The target is a DUF7504 family protein from Methanofollis.

Target sequence: MSISLPGLEDAAVYLALSSPKMLRDANVALVEEIVRQGFRAVVITVSQPSQILIQVYARRGIDTSRVSFIDAITKYALGTPPPPRENTAFVSNPRDLTSLSIAITEMLRMYPEERTCYLIDSVTTMLIHLSSEDVSKFIHFASAKLGIMDTPLVFLAAENSLSPILLDNLLTFSSEVIRIEAPVSPQAPSS

Starting binder sequence: MLTKEEQKKTFYLFDELYRQGKTLEESVDYIAKKLGLDREDVEELGEDVGGFEMEAVDKAAKQ

All structures here are computed rather than measured, and the effect of each change comes from comparing how a structure prediction model scores the interfaces.

## Lys4→Ser + Asp15→Lys + Glu16→Leu

All three mutations lie in the binder's first helix. Lys4 packs against the target's Ile148, hydrogen-bonds to the backbone of Gly147 and Ile148, and forms a salt bridge with Asp150. Asp15 touches Thr105 and pairs with Arg109, while Glu16 has no stable contact.

The variant is predicted to bind more weakly, and the model cannot place it with confidence. Removing charge pairs may be responsible, but the mutations cannot be judged separately. The starting design remains the parent sequence.

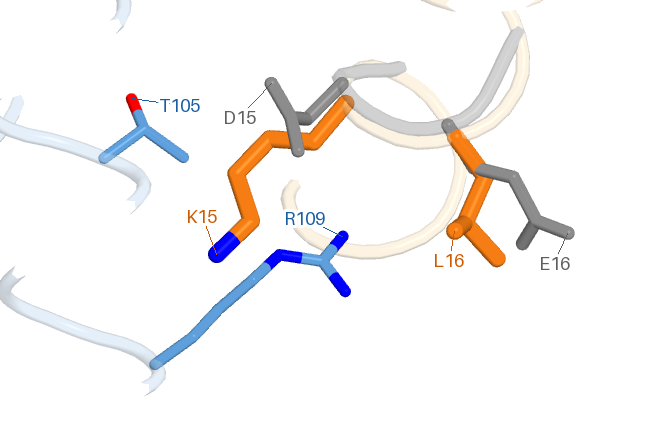
Asp15→Lys and Glu16→Leu, overlaid on the parent's pose near target Thr105 and Arg109, with old side chains gray, new ones orange and target residues blue. Here and below, any dashes link polar atoms that lie close in one sampled model; the discussion ignores those that don't recur across predictions.

## Gly50→Phe + Phe52→Tyr + Val57→Ala

Neither the binder's loop residue Gly50 nor Phe52, in helix 4, contacts the target consistently. Val57, further along that helix, rests against the target's Lys137.

Computed binding goes up sharply, and this variant becomes the parent sequence. Tyr52 settles among the target's Leu97, Thr98, Ser101, Phe138 and Phe141 and hydrogen-bonds to the Phe138 backbone. Phe50 grazes Thr105 and Lys145, and Ala57 has no lasting contact. Seating a ring in this largely hydrophobic pocket plausibly helps, although any of the mutations could have brought that about.

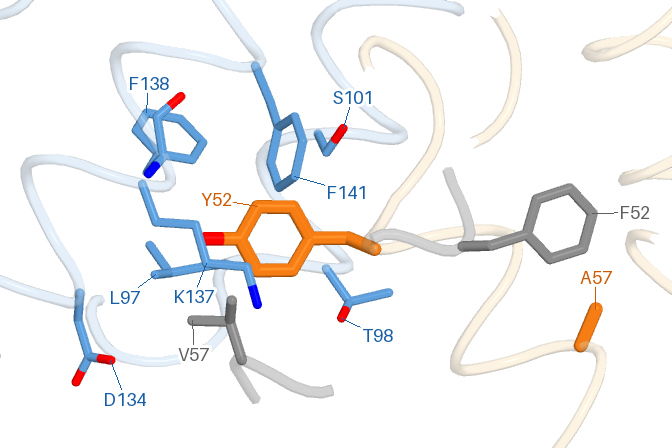
Phe52→Tyr and Val57→Ala, with target residues including Leu97, Lys137, Phe138 and Phe141.

## Glu53→Asn

In the new parent, Glu53 of helix 4 hydrogen-bonds to the target's Ser101, packs against Ser101 and Ile102, and forms a salt bridge with Lys145.

The variant is a far poorer predicted binder, with no reliable docked position. Asparagine is shorter and neutral, so it probably cannot bridge the serine and lysine as glutamate does.

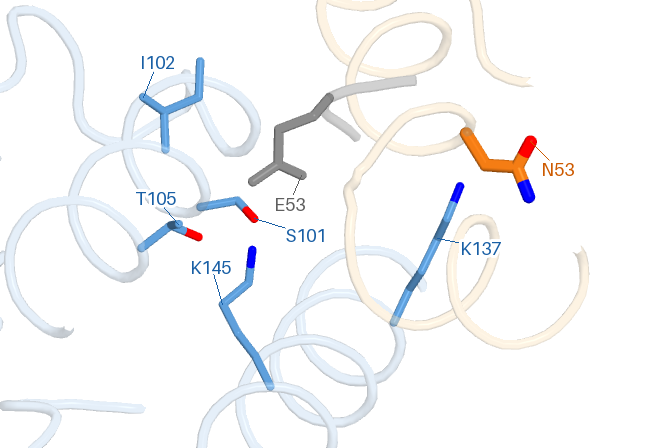
Glu53→Asn, overlaid on the parent's pose near target Ser101, Ile102 and Lys145.

## Asp15→Pro + Tyr18→Phe + Tyr52→Phe

The binder's Asp15 pairs with the target's Arg109, Tyr18 in the same helix touches Ile102, and Tyr52 fills the pocket beside Phe138.

Predicted binding is essentially unchanged, so the parent sequence stays. Pro15 still touches Thr105, Phe18 loses its contact, and Phe52 occupies the pocket without the hydrogen bond. Neither that bond nor the Arg109 salt bridge seems essential, though a new pairing of binder Arg19 with target Glu106 may compensate.

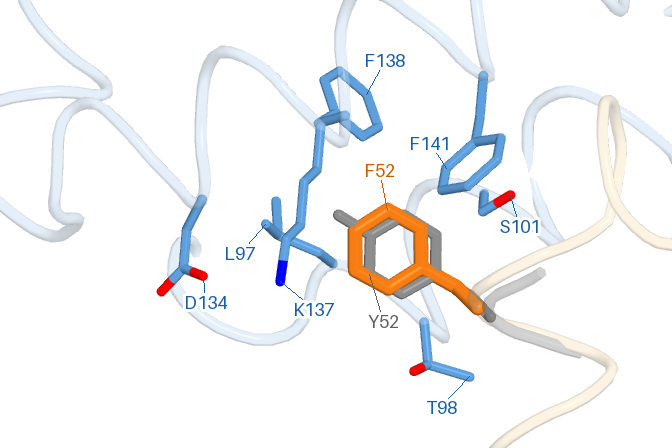
Tyr52→Phe, with target residues including Leu97, Ser101, Phe138 and Phe141.

## Gly51→Glu + Tyr52→Phe + Ala57→Leu

In the binder's helix 4, Gly51 brushes the target's Phe141, Tyr52 sits in its pocket, and Ala57 has no regular partner.

By the model, this variant is much less likely to bind. Glu51 pairs with Lys137 and packs against Phe141, Phe52 keeps most of the pocket contacts, and Leu57 engages nothing. The contacts do not explain the drop. Since Phe52 is tolerated in the previous variant, suspicion falls on the other mutations.

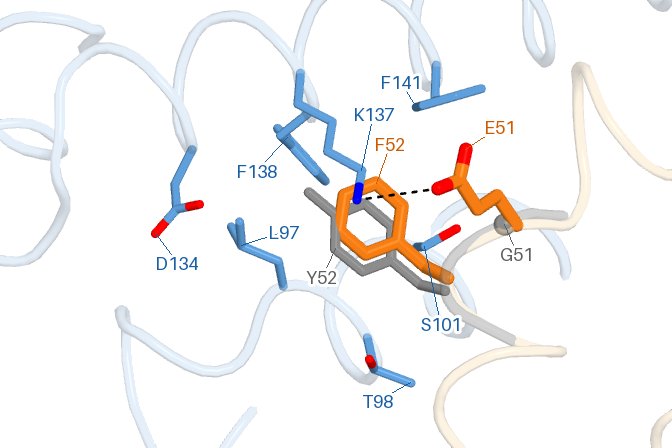
Tyr52→Phe and Gly51→Glu, with target residues including Lys137, Phe138 and Phe141.

## Asp15→Glu + Gly51→Ile + Glu53→Gln

The binder's Asp15 and Glu53 pair with the target's Arg109 and Lys145, respectively, and Gly51 lies at the edge of Phe141.

Computed binding falls steeply, and the placement of the binder becomes uncertain. Glutamine keeps glutamate's length without its charge, which hints that the charge matters. Bulk at position 51 is another possible cause.

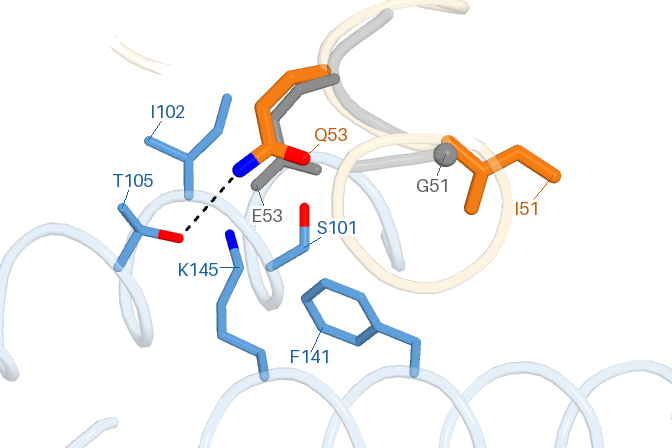
Glu53→Gln and Gly51→Ile, with target residues including Ser101, Phe141 and Lys145.

## Val49→Leu

Val49, in the binder's helix 3, packs against the target's Ala144, Lys145 and Ile148, and its backbone hydrogen-bonds to Lys145.

The variant is inferior by the score. Leu49 touches the same residues, but the hydrogen bond disappears and binder Phe11 loses contact with Ile148. The longer side chain may crowd a site that valine already fills.

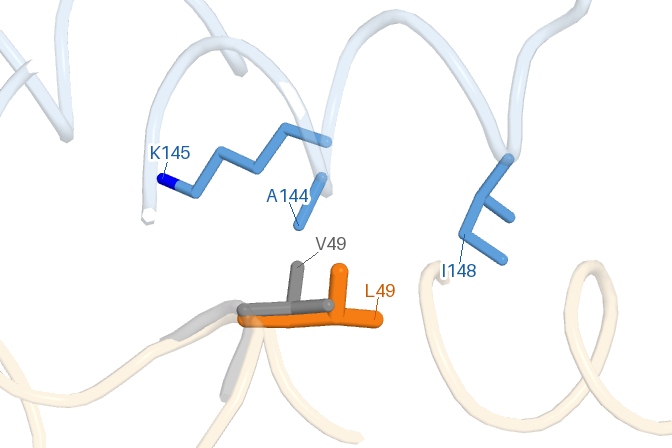
Val49→Leu, with target Ala144, Lys145 and Ile148.

## Asp15→Lys

This mutation, now made alone, reverses the charge of the binder residue that touches the target's Thr105 and pairs with Arg109.

The variant is predicted to bind far more weakly. Lys15 packs against Thr105 and Glu106 but brings its positive charge close to Arg109. Because the variant with neutral Pro15 holds its ground, repulsion is a likelier cause than loss of the salt bridge.

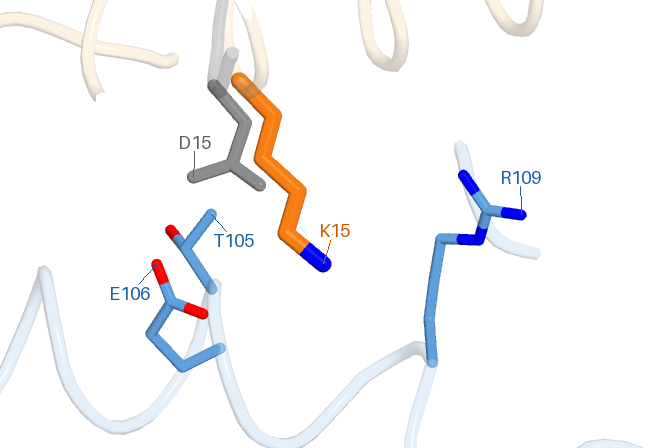
Asp15→Lys, with target Thr105, Glu106 and Arg109.

## Tyr52→Val

The binder's Tyr52 reaches the target's Leu97, Thr98, Ser101, Phe138 and Phe141.

With valine here, the design is a much poorer predicted binder. Val52 touches only Thr98 and Phe141, presumably leaving empty the space that a ring fills. Hydrophobic character alone appears insufficient.

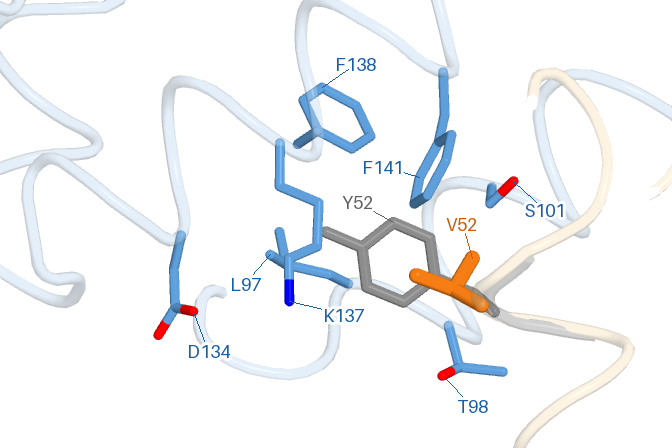
Tyr52→Val, with target residues including Leu97, Thr98, Phe138 and Phe141.

## Leu24→His

Leu24 lies in the binder's helix 2 and has no sustained contact with the target.

This variant is predicted to bind more tightly and is carried forward as the parent sequence. His24 also stays off the target. Elsewhere, binder Lys8 gains packing against Met149, while Tyr18 leaves Ile102 and Val49 leaves Ala144. These shifts do not account for the gain, which may arise indirectly through the binder's fold.

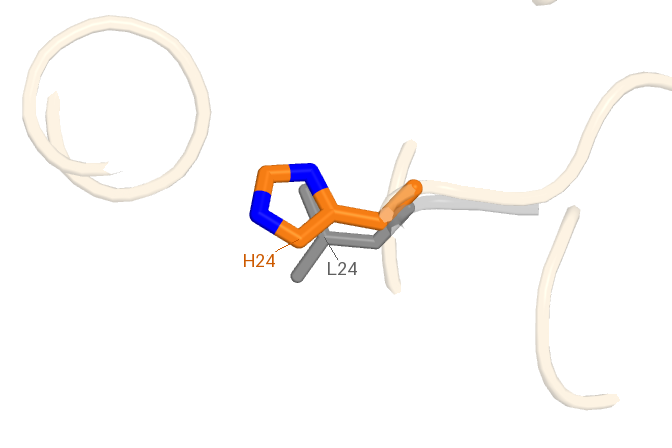
Leu24→His, with no target residue near enough to be drawn.

## Glu53→Ala

The binder's Glu53 still hydrogen-bonds to the target's Ser101, touches Ile102 and pairs with Lys145.

Alanine makes the design far less likely to bind, by the model, which finds no convincing placement for it. Together with the asparagine result, this suggests that the glutamate's carboxylate anchors the interface.

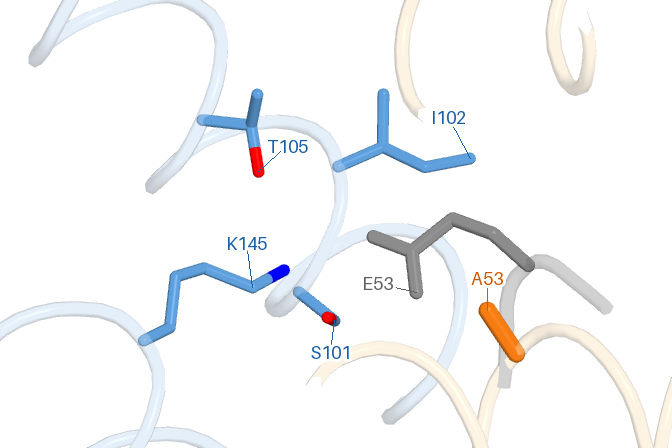
Glu53→Ala, with target Ser101, Ile102, Thr105 and Lys145.

## Asp15→Trp

A large neutral ring replaces the binder aspartate that meets the target's Thr105 and Arg109.

Computed binding hardly moves, and the parent sequence is retained. Trp15 spreads across Ile102, Thr105, Glu106 and Arg109. The added packing may offset the lost salt bridge, and the site evidently has room for bulk.

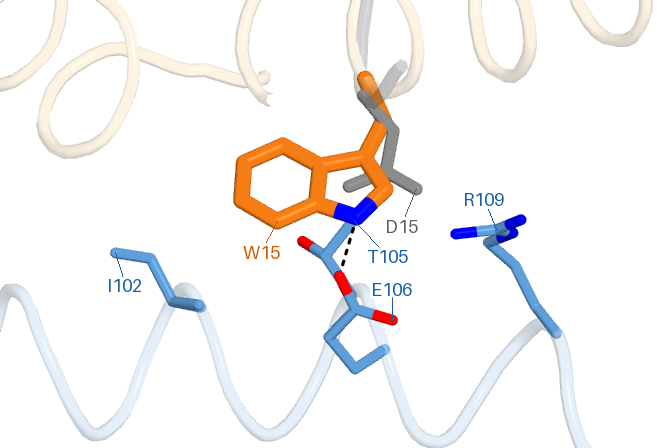
Asp15→Trp, with target Ile102, Thr105, Glu106 and Arg109.

## Arg19→Gln

In the current parent, Arg19 of helix 1 sits near the like charge of the target's Arg109.

The variant is level with its parent by the score and is not adopted. Gln19 makes no persistent contact. Any repulsion relieved is probably small, since a flexible arginine at the rim of an interface can turn toward solvent.

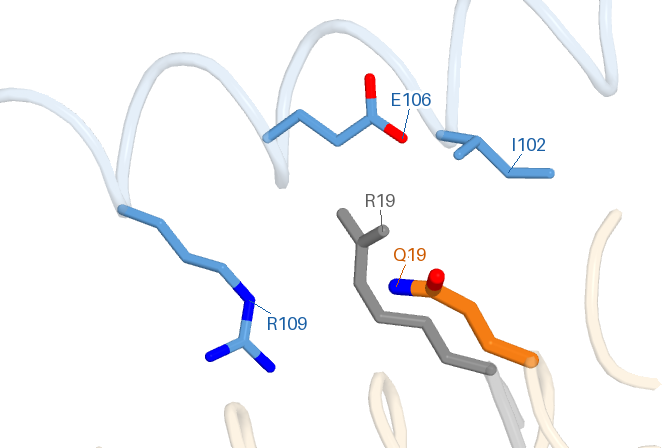
Arg19→Gln, with target Ile102, Glu106 and Arg109.

## Tyr52→Ala

The binder's Tyr52 occupies its usual pocket, here also touching the target's Lys137.

Computed binding goes down. Ala52 reaches only Thr98, again suggesting that the pocket needs a ring. The contacts do not show why the penalty is milder than for valine, and the two variants have different parents.

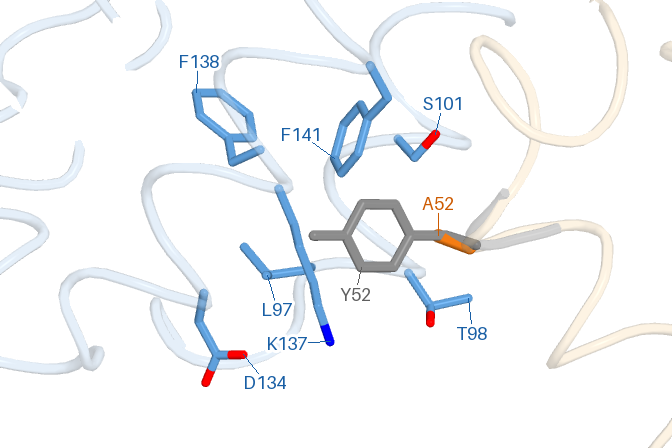
Tyr52→Ala, with target residues including Leu97, Thr98, Phe138 and Phe141.

## Glu47→Ala

Glu47, in the binder's helix 3, makes only glancing contact with the target's Phe141.

The variant is neither a better nor a poorer predicted binder, and the parent stands. Ala47 is just as marginal, and binder Glu55 picks up a salt bridge with Lys137. The side chain at position 47 seems to contribute little.

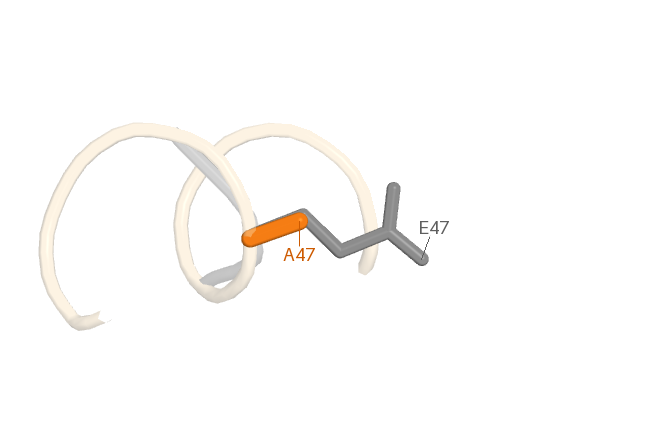
Glu47→Ala, with no target residue close enough to appear.

## Leu45→Phe

Leu45, also in the binder's helix 3, leans against the target's Ile148.

The model rates binding about as likely as before, so the mutation is not kept. Phe45 takes over the Ile148 contact, while binder Val49 loses its own. The larger ring appears to redistribute packing without improving it.

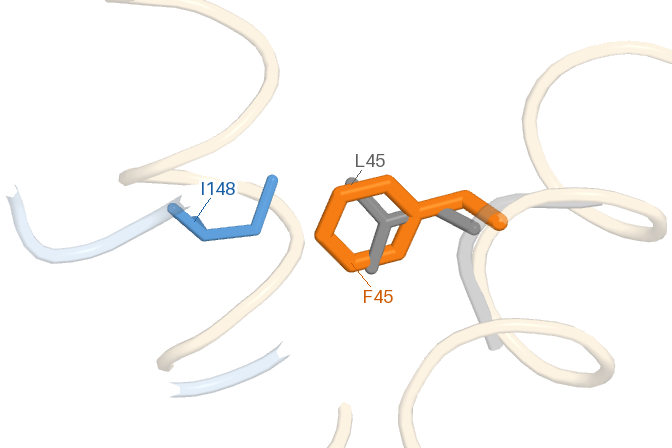
Leu45→Phe, with target Ile148.

## Lys8→Pro + Val49→Ile + Ala56→Val

Lys8, in the binder's helix 1, packs against the target's Met149 and pairs with Asp150. Val49 contacts Lys145 and Ile148, and Ala56 in helix 4 skims Thr98.

The variant is markedly inferior by the score. Ile49 adds Ala144 to its contacts, and Val56 remains peripheral. Pro8 still touches Met149, but both Asp150 salt bridges vanish, along with the hydrogen bonds from binder Lys4. Proline may distort the helix, although its effect is not isolated.

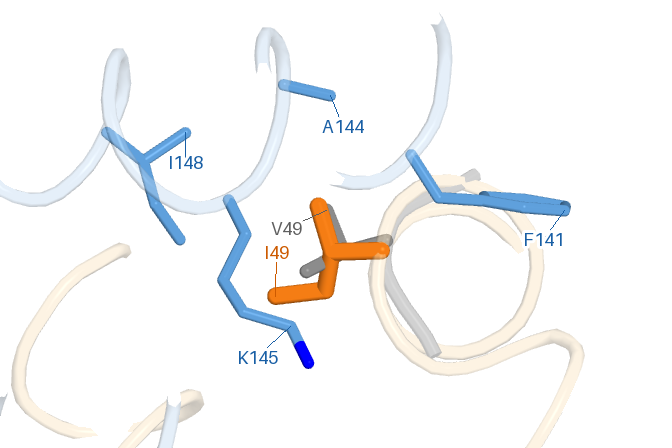
Val49→Ile, with target Phe141, Ala144, Lys145 and Ile148.

## Lys4→Arg + Phe11→Trp + Phe50→Lys

The binder's Lys4 engages the target's Gly147, Ile148 and Asp150. Phe11, in the same helix, nestles among Thr105, Leu108, Lys145, Ile148 and Met149, and Phe50 lightly touches Thr105 and Lys145.

Predicted binding is much weaker, and no dependable complex emerges. Tryptophan may overfill the site of Phe11, or Lys50 may repel Lys145, but the causes cannot be separated.

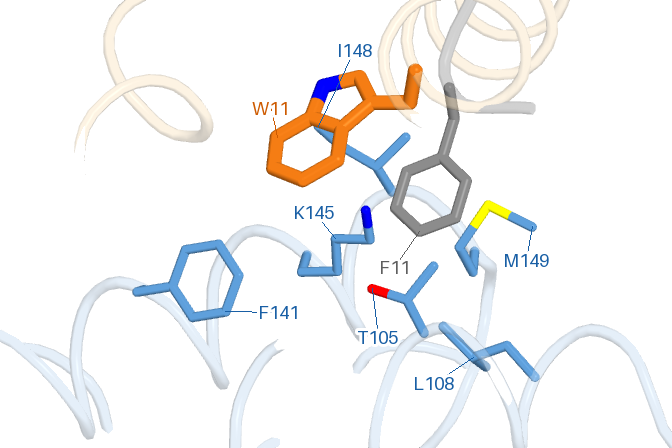
Phe11→Trp, with target residues including Thr105, Leu108, Ile148 and Met149.

## The resulting design

The best design carries Leu24→His + Gly50→Phe + Phe52→Tyr + Val57→Ala. It has a confidently modelled interface and is predicted to bind far more tightly than the starting binder.

Final binder sequence: MLTKEEQKKTFYLFDELYRQGKTHEESVDYIAKKLGLDREDVEELGEDVFGYEMEAADKAAKQ

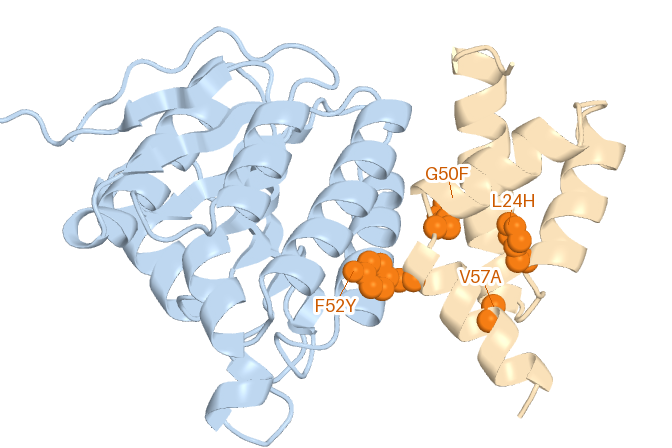
The final complex, with the target pale blue, the binder pale orange and side chains that differ from the start shown as orange spheres.

The predictions favor an aromatic ring at binder position 52, filling the pocket lined by the target's Leu97, Thr98, Ser101, Phe138 and Phe141. Tyrosine suits it and phenylalanine appears tolerable, whereas small side chains fare poorly. Beside it they favor glutamate at position 53, bridging Ser101 and Lys145. Every replacement tried there is strongly disfavored.

Around the target's Ile148 and Met149, they favor a compact valine over leucine at binder position 49. They also support keeping Phe11 in its hydrophobic site and Lys4 and Lys8 beside Asp150, although these residues are changed only in combination with others.

Binder positions 19, 45 and 47 tolerate the substitutions tried, and His24 is preferred to leucine despite lying off the interface. Position 15 accepts an acidic or a bulky neutral side chain. The predictions argue against a positive charge there, facing the target's Arg109, and, less firmly, against proline at position 8 or replacing Gly51 with a larger residue.